Tuning an antibody against an OmpA-like domain

The target is an OmpA-like domain-containing protein from Rhodobacterales, possibly one domain of a longer chain. The site covers part of a β-sheet and its neighbouring loops, and the binder is an antibody Fv. The structures here are model-generated, and every binding effect is predicted from them rather than measured.

Target: MPTVTFVFFDDGSAELTASAEDVLKDASRYVRGYENVSIVLAAHMTKAEDLAGNKIDAARFDAVHAKLVELGVDEEKITGGPVGPIEILDTESDNGAADRRVDVGFIVTAP

Starting antibody: VH: QVQLVQSGAEVKKPGSSVKVSCKASGGSFRRQTISWVRQAPGQGLEWMGGIIIMFDVANYAQKFQGRVTITADESTSTAYMELSSLRSEDTAVYYCARLLFLLGKQFLDVWGKGTTVTVSS VL: QSVLTQPPSVSAAPGQKVTISCSGSSSNIGVGGVSWYQQLPGTAPKLLIYDNNKRPSGIPDRFSGSKSGTSATLGITGLQTGDEADYYCGTWDEFLFIGVVFGGGTKLTVL

Structure prediction before any mutation:
Amino acid sequence: MPTVTFVFFDDGSAELTASAEDVLKDASRYVRGYENVSIVLAAHMTKAEDLAGNKIDAARFDAVHAKLVELGVDEEKITGGPVGPIEILDTESDNGAADRRVDVGFIVTAP
Amino acid sequence: QVQLVQSGAEVKKPGSSVKVSCKASGGSFRRQTISWVRQAPGQGLEWMGGIIIMFDVANYAQKFQGRVTITADESTSTAYMELSSLRSEDTAVYYCARLLFLLGKQFLDVWGKGTTVTVSS
Amino acid sequence: QSVLTQPPSVSAAPGQKVTISCSGSSSNIGVGGVSWYQQLPGTAPKLLIYDNNKRPSGIPDRFSGSKSGTSATLGITGLQTGDEADYYCGTWDEFLFIGVVFGGGTKLTVL
Repeated sequence: MPTVTFVFFDDGSAELTASAEDVLKDASRYVRGYENVSIVLAAHMTKAEDLAGNKIDAARFDAVHAKLVELGVDEEKITGGPVGPIEILDTESDNGAADRRVDVGFIVTAP
Repeated sequence: QVQLVQSGAEVKKPGSSVKVSCKASGGSFRRQTISWVRQAPGQGLEWMGGIIIMFDVANYAQKFQGRVTITADESTSTAYMELSSLRSEDTAVYYCARLLFLLGKQFLDVWGKGTTVTVSS
Repeated sequence: QSVLTQPPSVSAAPGQKVTISCSGSSSNIGVGGVSWYQQLPGTAPKLLIYDNNKRPSGIPDRFSGSKSGTSATLGITGLQTGDEADYYCGTWDEFLFIGVVFGGGTKLTVL
């Protein structure tokens, strides 16, 4: 299992797609299978979505968090939150579809 | 924009610990990810670990697991790297650097000037 | 093995062109963005190229980067004596949560 996987969203949406739900089912099985594995969520948005002012990154975090809890992941194993639009060096104002996502990171601690 | 200022040079004995500081300015500290990279004399760059400050989540290279602790203090905008059980081969320059974390594209865009740690008997 | 391989040294005369190779694997260069770092003698490394071929502000266009499959290349044209430095490639490895795996470095000598 890679240490990071991704959940993507449609423009201006925090609704989980079928492919996002499949990613989260796999993530749930992995985390629930090991006591020393936990999840960190980093929820993103585009710069255009940020200017719209609806805090869609927070809504994306909430949707993914709620889905993982529904799938049986203990809340104490989940951390993270909204991180806003990604500030990249001086070359990009908006990364588009790539920024409509939640990063799902797996933290493996030593036994 | 973001600048990283590191603590001064250290001379340590084998078996002891060192704690290097990295003070950030010119940006939102809690939104940053800080990495630590070392370079032994005449050698290449070696990533040691890093911390996602907002989430207080640290991750370490396997080689250093168990000897390194990376922390951050939001009230002082300072990250720390502590390396324990020092040996002579830990003699190196230790850099802090900001890790830009973008969808599998990670790179170190701002670097501190380095902290020389010398381990000698 | 996730070690990135670079030639230990390259040299060329002022005004000429040089390339520096970086070889990795499907788990790192194959999936991650490649970055290049310049380390002038006695100084900290500096980001030279990111995301395969992009330059931060202040890096002249005689520095270029490219990636193909599991390999990457740094190109430097119009060599100057001030380009004499160590050059490192770096990338993400999908089995690291956060971090950069580096190449062994290439010493550029301008003769």

Numbering runs sequentially along each chain, not by an antibody scheme. Antibody residues are marked heavy-chain or light-chain, and unmarked residues are the target's.

1. What does heavy-chain F101P do in CDR-H3, where phenylalanine only grazes Ile86 and Asp103? The mutant is predicted to bind better and becomes the current lead. Proline packs against Ile86, and its ring may also steady the loop.

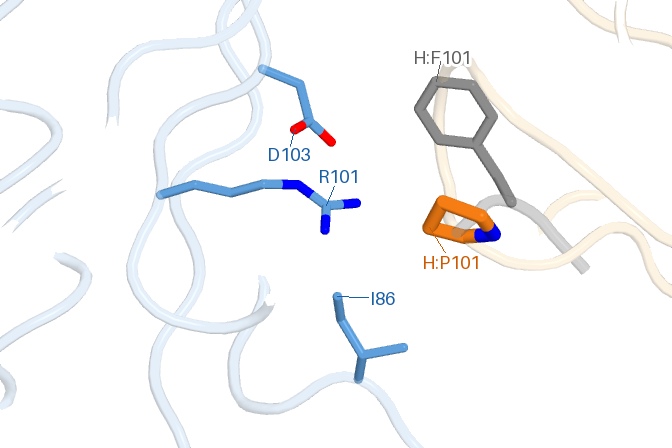
Heavy-chain F101P beside Ile86, Arg101 and Asp103, with the old side chain gray, the new one orange and target residues blue. Only one of the repeated predictions is pictured each time, with dashes for its possible hydrogen bonds; the description keeps to bonds found in a majority of the models.

2. How does heavy-chain G104R fare, replacing a glycine that brushes Val4 and Phe6? Predicted binding is far worse, and no reliable pose emerges. With the current lead's other residues around it, arginine may be hard to accommodate.

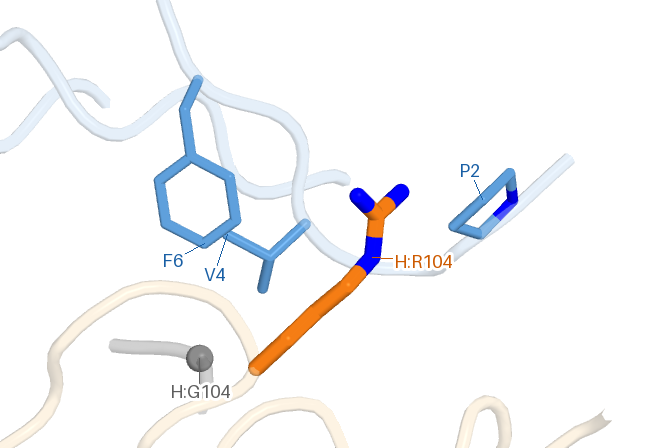
Heavy-chain G104R, overlaid on the earlier pose, with Pro2, Val4 and Phe6.

3. What about heavy-chain L100I, L103N and V110F together? The leucines rest on Ile88 and on Val4 and Asp103, respectively, while the valine skims Leu89. This trio is predicted to bind far worse. The asparagine meets Phe6 and Arg101 and the phenylalanine reaches Leu89, but the isoleucine only brushes the Ile86–Ile88 loop. Weaker hydrophobic packing is plausible, though no single mutation can be blamed.

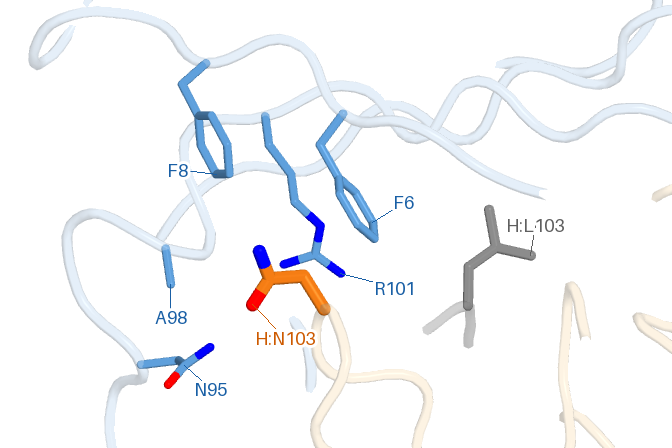
Heavy-chain L103N with Phe6, Phe8 and Arg101, the old binder overlaid on the new pose.

4. What happens with light-chain S57I, where serine lies against Asp90? It is predicted to bind worse. Isoleucine hardly reaches the aspartate, and a greasy side chain is probably a poor neighbour for that charge.

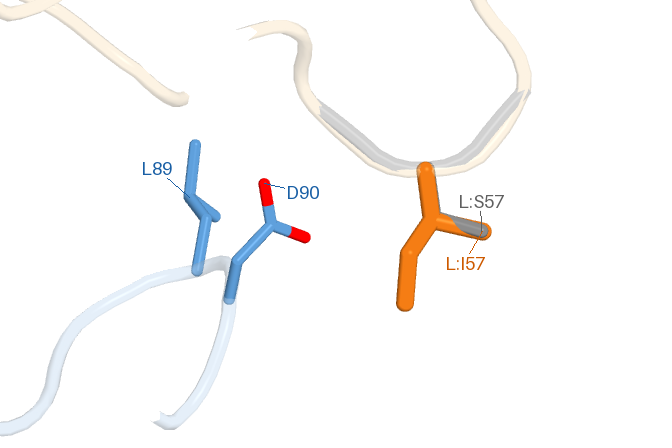
Light-chain S57I with Leu89 and Asp90, the old binder overlaid on the new pose.

5. How do heavy-chain G104R and D109S combine with light-chain E94V? The glycine brushes Val4 and Phe6, the aspartate contacts Leu89, and the glutamate sits on Pro2 while hydrogen-bonding to Thr3 through its backbone. The combination is predicted to bind far worse, with no dependable pose. Heavy-chain G104R does this alone, so we learn little about the other two.

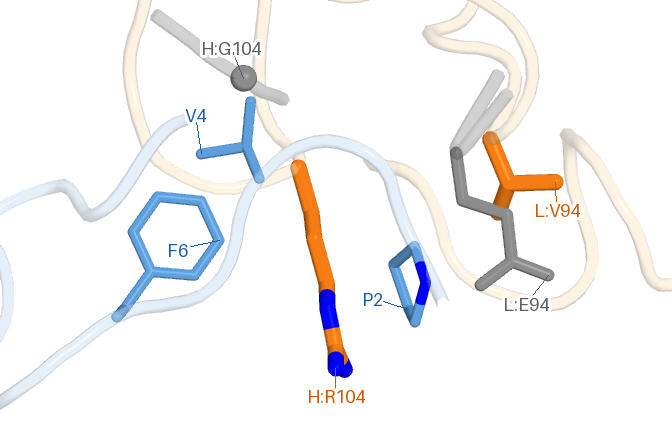
Light-chain E94V and heavy-chain G104R, overlaid on the earlier pose, with Pro2, Val4 and Phe6.

6. What does heavy-chain L100I do by itself, in place of the leucine on Ile88? Predicted binding is again far worse, and the pose is uncertain. Isoleucine branches closer to the backbone, so shape may matter here as well as hydrophobicity.

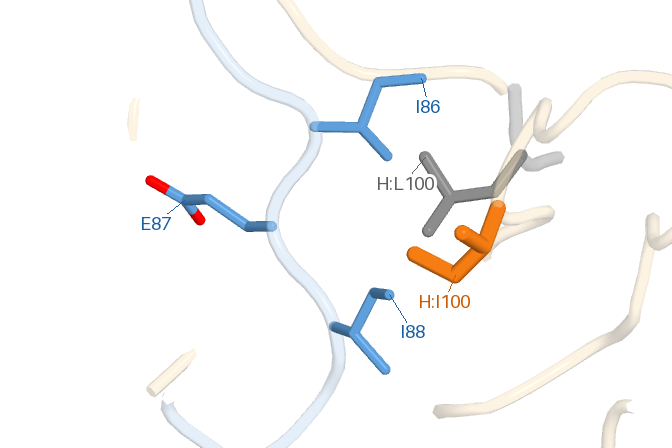
Heavy-chain L100I with Ile86, Glu87 and Ile88.

7. And if heavy-chain L100W replaces that same leucine on Ile88? This version is predicted to bind worse. Tryptophan spreads over Ile86, Ile88 and Leu89, but heavy-chain Pro101 loses Ile86 and other CDR-H3 contacts rearrange. The large ring may displace its neighbours.

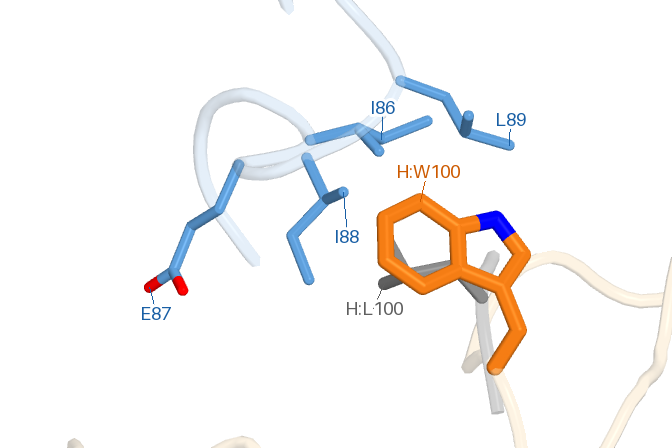
Heavy-chain L100W with Ile86, Ile88 and Leu89.

8. How does light-chain S57K compare with the serine against Asp90? It is predicted to bind about equally well, so the current lead stays. Lysine keeps the contact and adds a backbone-to-backbone hydrogen bond, but forms no salt bridge. Either polar residue seems acceptable here.

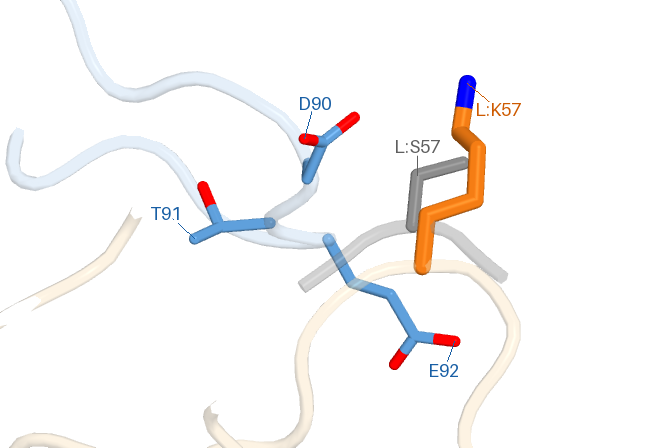
Light-chain S57K with Asp90, Thr91 and Glu92.

9. What comes of heavy-chain M54K, F55G and G104R together? The methionine rests on Val83, the phenylalanine covers Val40, Ala42 and Gly80, and the glycine brushes Val4 and Phe6. The result is predicted to bind far better, and all three carry forward in the current lead. The pose shifts: the lysine forms a salt bridge with Asp57 and contacts Pro82 and Val83, the new glycine skims the Gly80–Val83 loop, and the arginine lies against Phe6. Heavy-chain Arg31 also pairs with Asp50. Removing the ring may let the antibody settle where these charges meet. That could explain why the arginine is now tolerated, but no mutation earns separate credit.

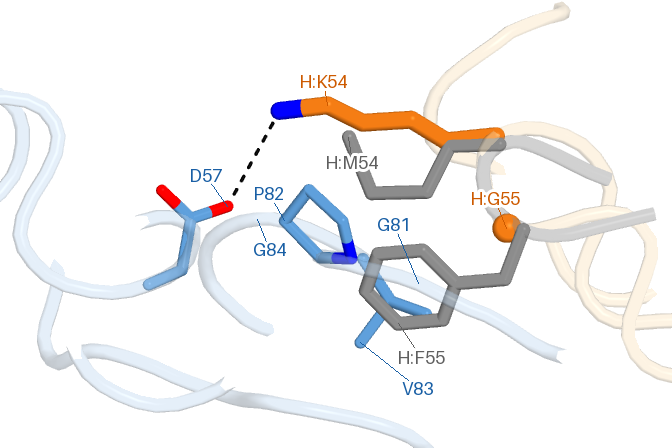
Heavy-chain F55G and M54K with Asp57, Pro82 and Val83, the old binder overlaid on the new pose.

10. What does heavy-chain L100Y do, now that the leucine touches Ile86 and Leu89? It is predicted to bind far worse and yields no trustworthy pose. Both aromatics and isoleucine have fallen short, suggesting a fit specific to leucine's shape.

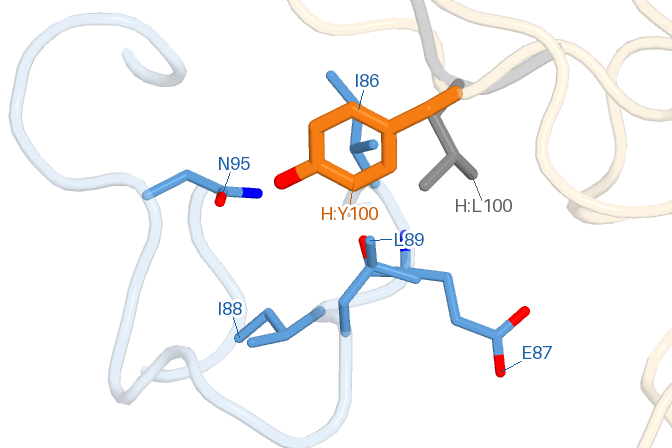
Heavy-chain L100Y, overlaid on the earlier pose, with Ile86, Ile88 and Leu89.

11. What about light-chain L96I, at a CDR-L3 leucine whose backbone hydrogen-bonds to Thr3? The mutant is predicted to bind better and takes over as the current lead. Isoleucine loses that bond and only grazes Thr3 and Val4, so its own contacts don't explain the gain. A small repositioning might: light-chain Glu94 gains Pro2, heavy-chain Val57 gains Ala42, and heavy-chain Gln62 bonds to the Val108 backbone, though some other contacts go.

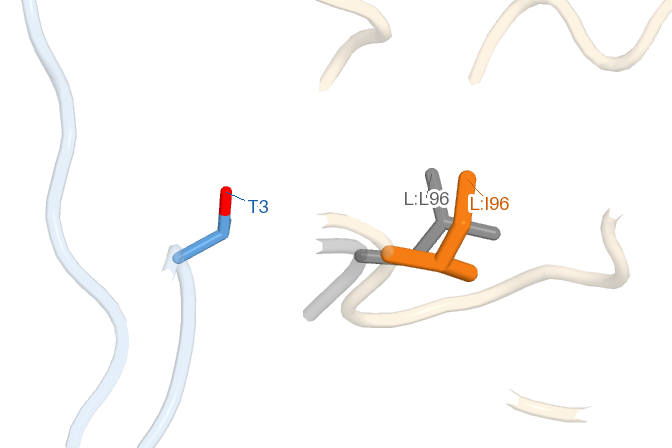
Light-chain L96I with Thr3.

12. How does heavy-chain G55Q fare where glycine skims the Gly80–Val83 loop? Binding is predicted to be far worse. Glutamine hydrogen-bonds to the backbone of Gly81 and Pro82, but heavy-chain Lys54 loses both Asp57 and Val83, and heavy-chain Ile52 loses Val83. A side chain here seems to push CDR-H2 out of place.

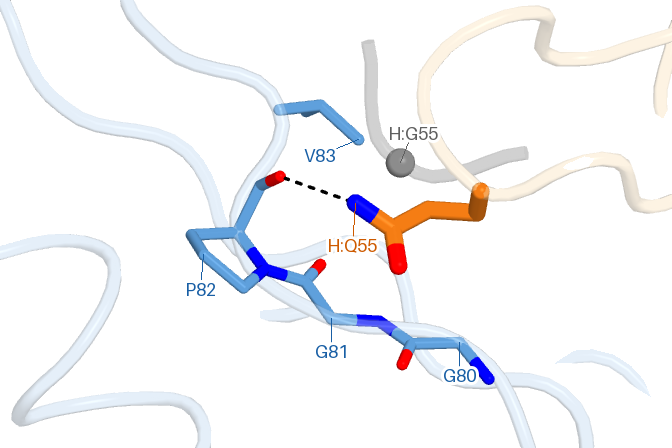
Heavy-chain G55Q with Gly80, Gly81, Pro82 and Val83.

13. What happens with heavy-chain Q32R, where a CDR-H1 glutamine just reaches Glu87? This one is predicted to bind far worse. Despite the nearby acid, arginine finds no stable partner. The contacts gained at Pro2, Ala42 and Val108 in trial 11 disappear, hinting at a wider disturbance.

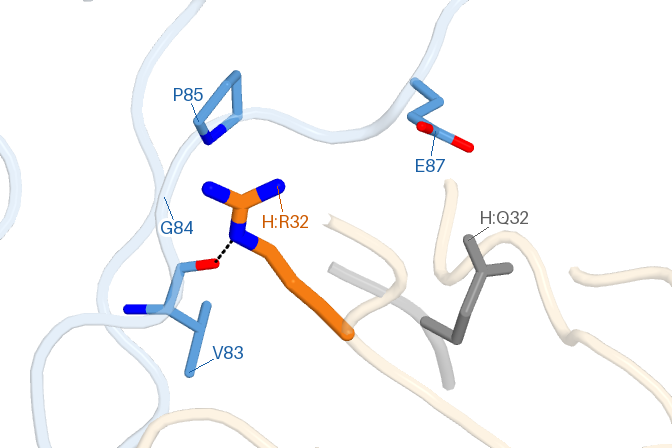
Heavy-chain Q32R with Val83, Pro85 and Glu87.

14. What does heavy-chain L103T do to a leucine nestled among Phe6, Phe8, Ala98 and Arg101? It is predicted to bind far worse. Threonine loses both aromatic rings and only brushes the region from Asn95 to Arg101. It is probably too short and polar for this patch.

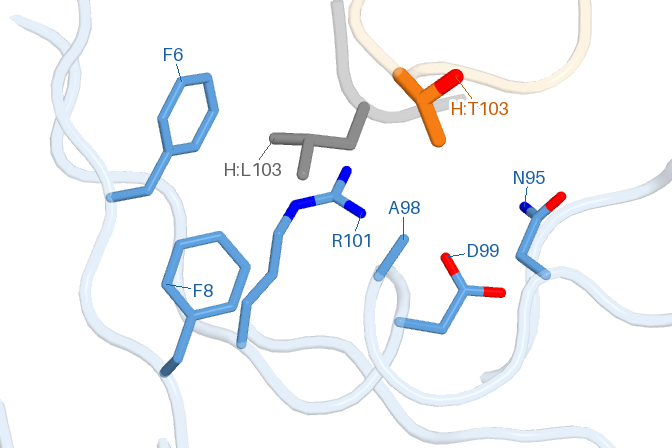
Heavy-chain L103T with Phe6, Phe8, Ala98 and Arg101.

15. How do heavy-chain L102D and R104G combine with light-chain F95I? The leucine contacts Ile86, the arginine lies on Phe6, and the phenylalanine covers Pro2 with a backbone hydrogen bond to Thr3. Predicted binding is far worse, without a convincing pose. A charge beside Ile86 and reduced packing on Phe6 and Pro2 could each contribute.

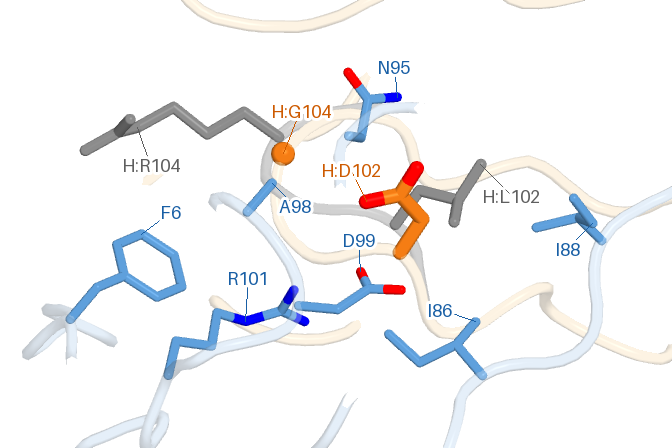
Heavy-chain L102D and R104G, overlaid on the earlier pose, with Phe6, Ile86 and Arg101.

16. What about heavy-chain L103P, again replacing the leucine on Phe6, Phe8, Ala98 and Arg101? It too is predicted to bind far worse. Proline keeps all but Phe8, while heavy-chain Arg98 loses its salt bridge with Glu87. Like threonine, it apparently lacks leucine's reach, and it may also bend the loop.

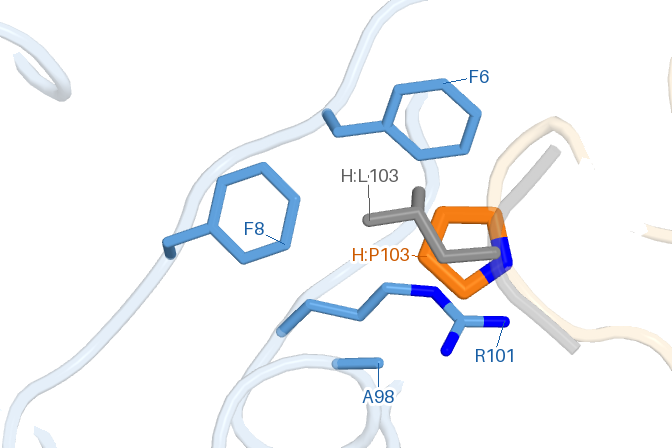
Heavy-chain L103P with Phe6, Phe8, Ala98 and Arg101.

17. What results from heavy-chain G55E with light-chain E94Y and I96L? The glycine skims Gly80–Val83, the glutamate contacts Pro2 and bonds to the Thr3 backbone, and the isoleucine grazes Thr3 and Val4. The set is predicted to bind far worse, and its pose is unresolved. Crowding at the glycine and undoing trial 11 are plausible causes, but the effects cannot be separated.

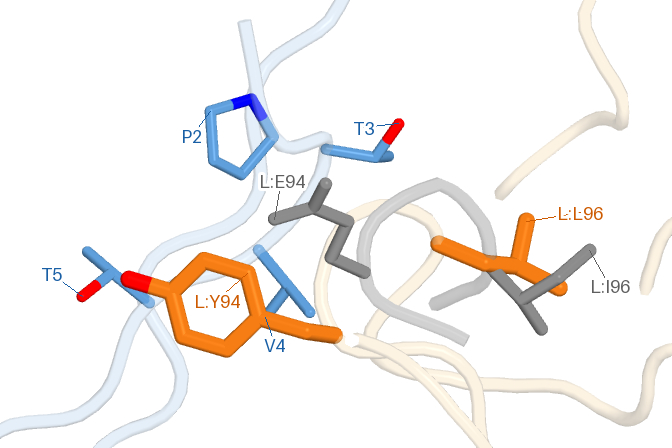
Light-chain E94Y and I96L, overlaid on the earlier pose, with Pro2, Thr3 and Val4.

The best design comes from trial 11, carrying heavy-chain M54K, F55G, F101P and G104R plus light-chain L96I. It is predicted to bind far better than the start, with a confidently modelled interface.

Final antibody: VH: QVQLVQSGAEVKKPGSSVKVSCKASGGSFRRQTISWVRQAPGQGLEWMGGIIIKGDVANYAQKFQGRVTITADESTSTAYMELSSLRSEDTAVYYCARLLPLLRKQFLDVWGKGTTVTVSS VL: QSVLTQPPSVSAAPGQKVTISCSGSSSNIGVGGVSWYQQLPGTAPKLLIYDNNKRPSGIPDRFSGSKSGTSATLGITGLQTGDEADYYCGTWDEFIFIGVVFGGGTKLTVL

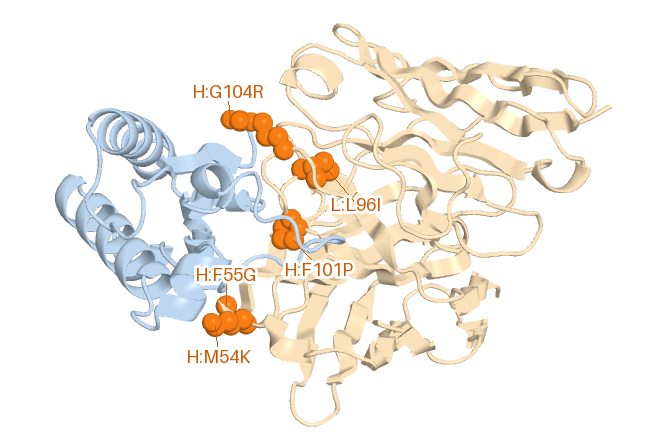
The final complex, with the target pale blue, the binder pale orange and mutated side chains as orange spheres.

So what does this target want? The predictions favor a closely fitted hydrophobic CDR-H3: heavy-chain Leu100 on Leu89, heavy-chain Pro101 and Leu102 on Ile86, and heavy-chain Leu103 reaching Phe6 and Phe8. Light-chain Trp92, Phe95 and Phe97 provide aromatic cover around Pro2, Val4 and Val40, with isoleucine preferred at light-chain 96. Positive heavy-chain residues meet the target's acids, Arg31 pairing with Asp50, Lys54 with Asp57, and Arg98 with Glu87. Heavy-chain Arg104 is favored only in the company of heavy-chain Lys54 and Gly55.

The predictions argue against aromatics or isoleucine at heavy-chain 100, shorter side chains at heavy-chain 103, filling the space at heavy-chain 55 in the final pose, arginine at heavy-chain 32, and a hydrophobic residue at light-chain 57.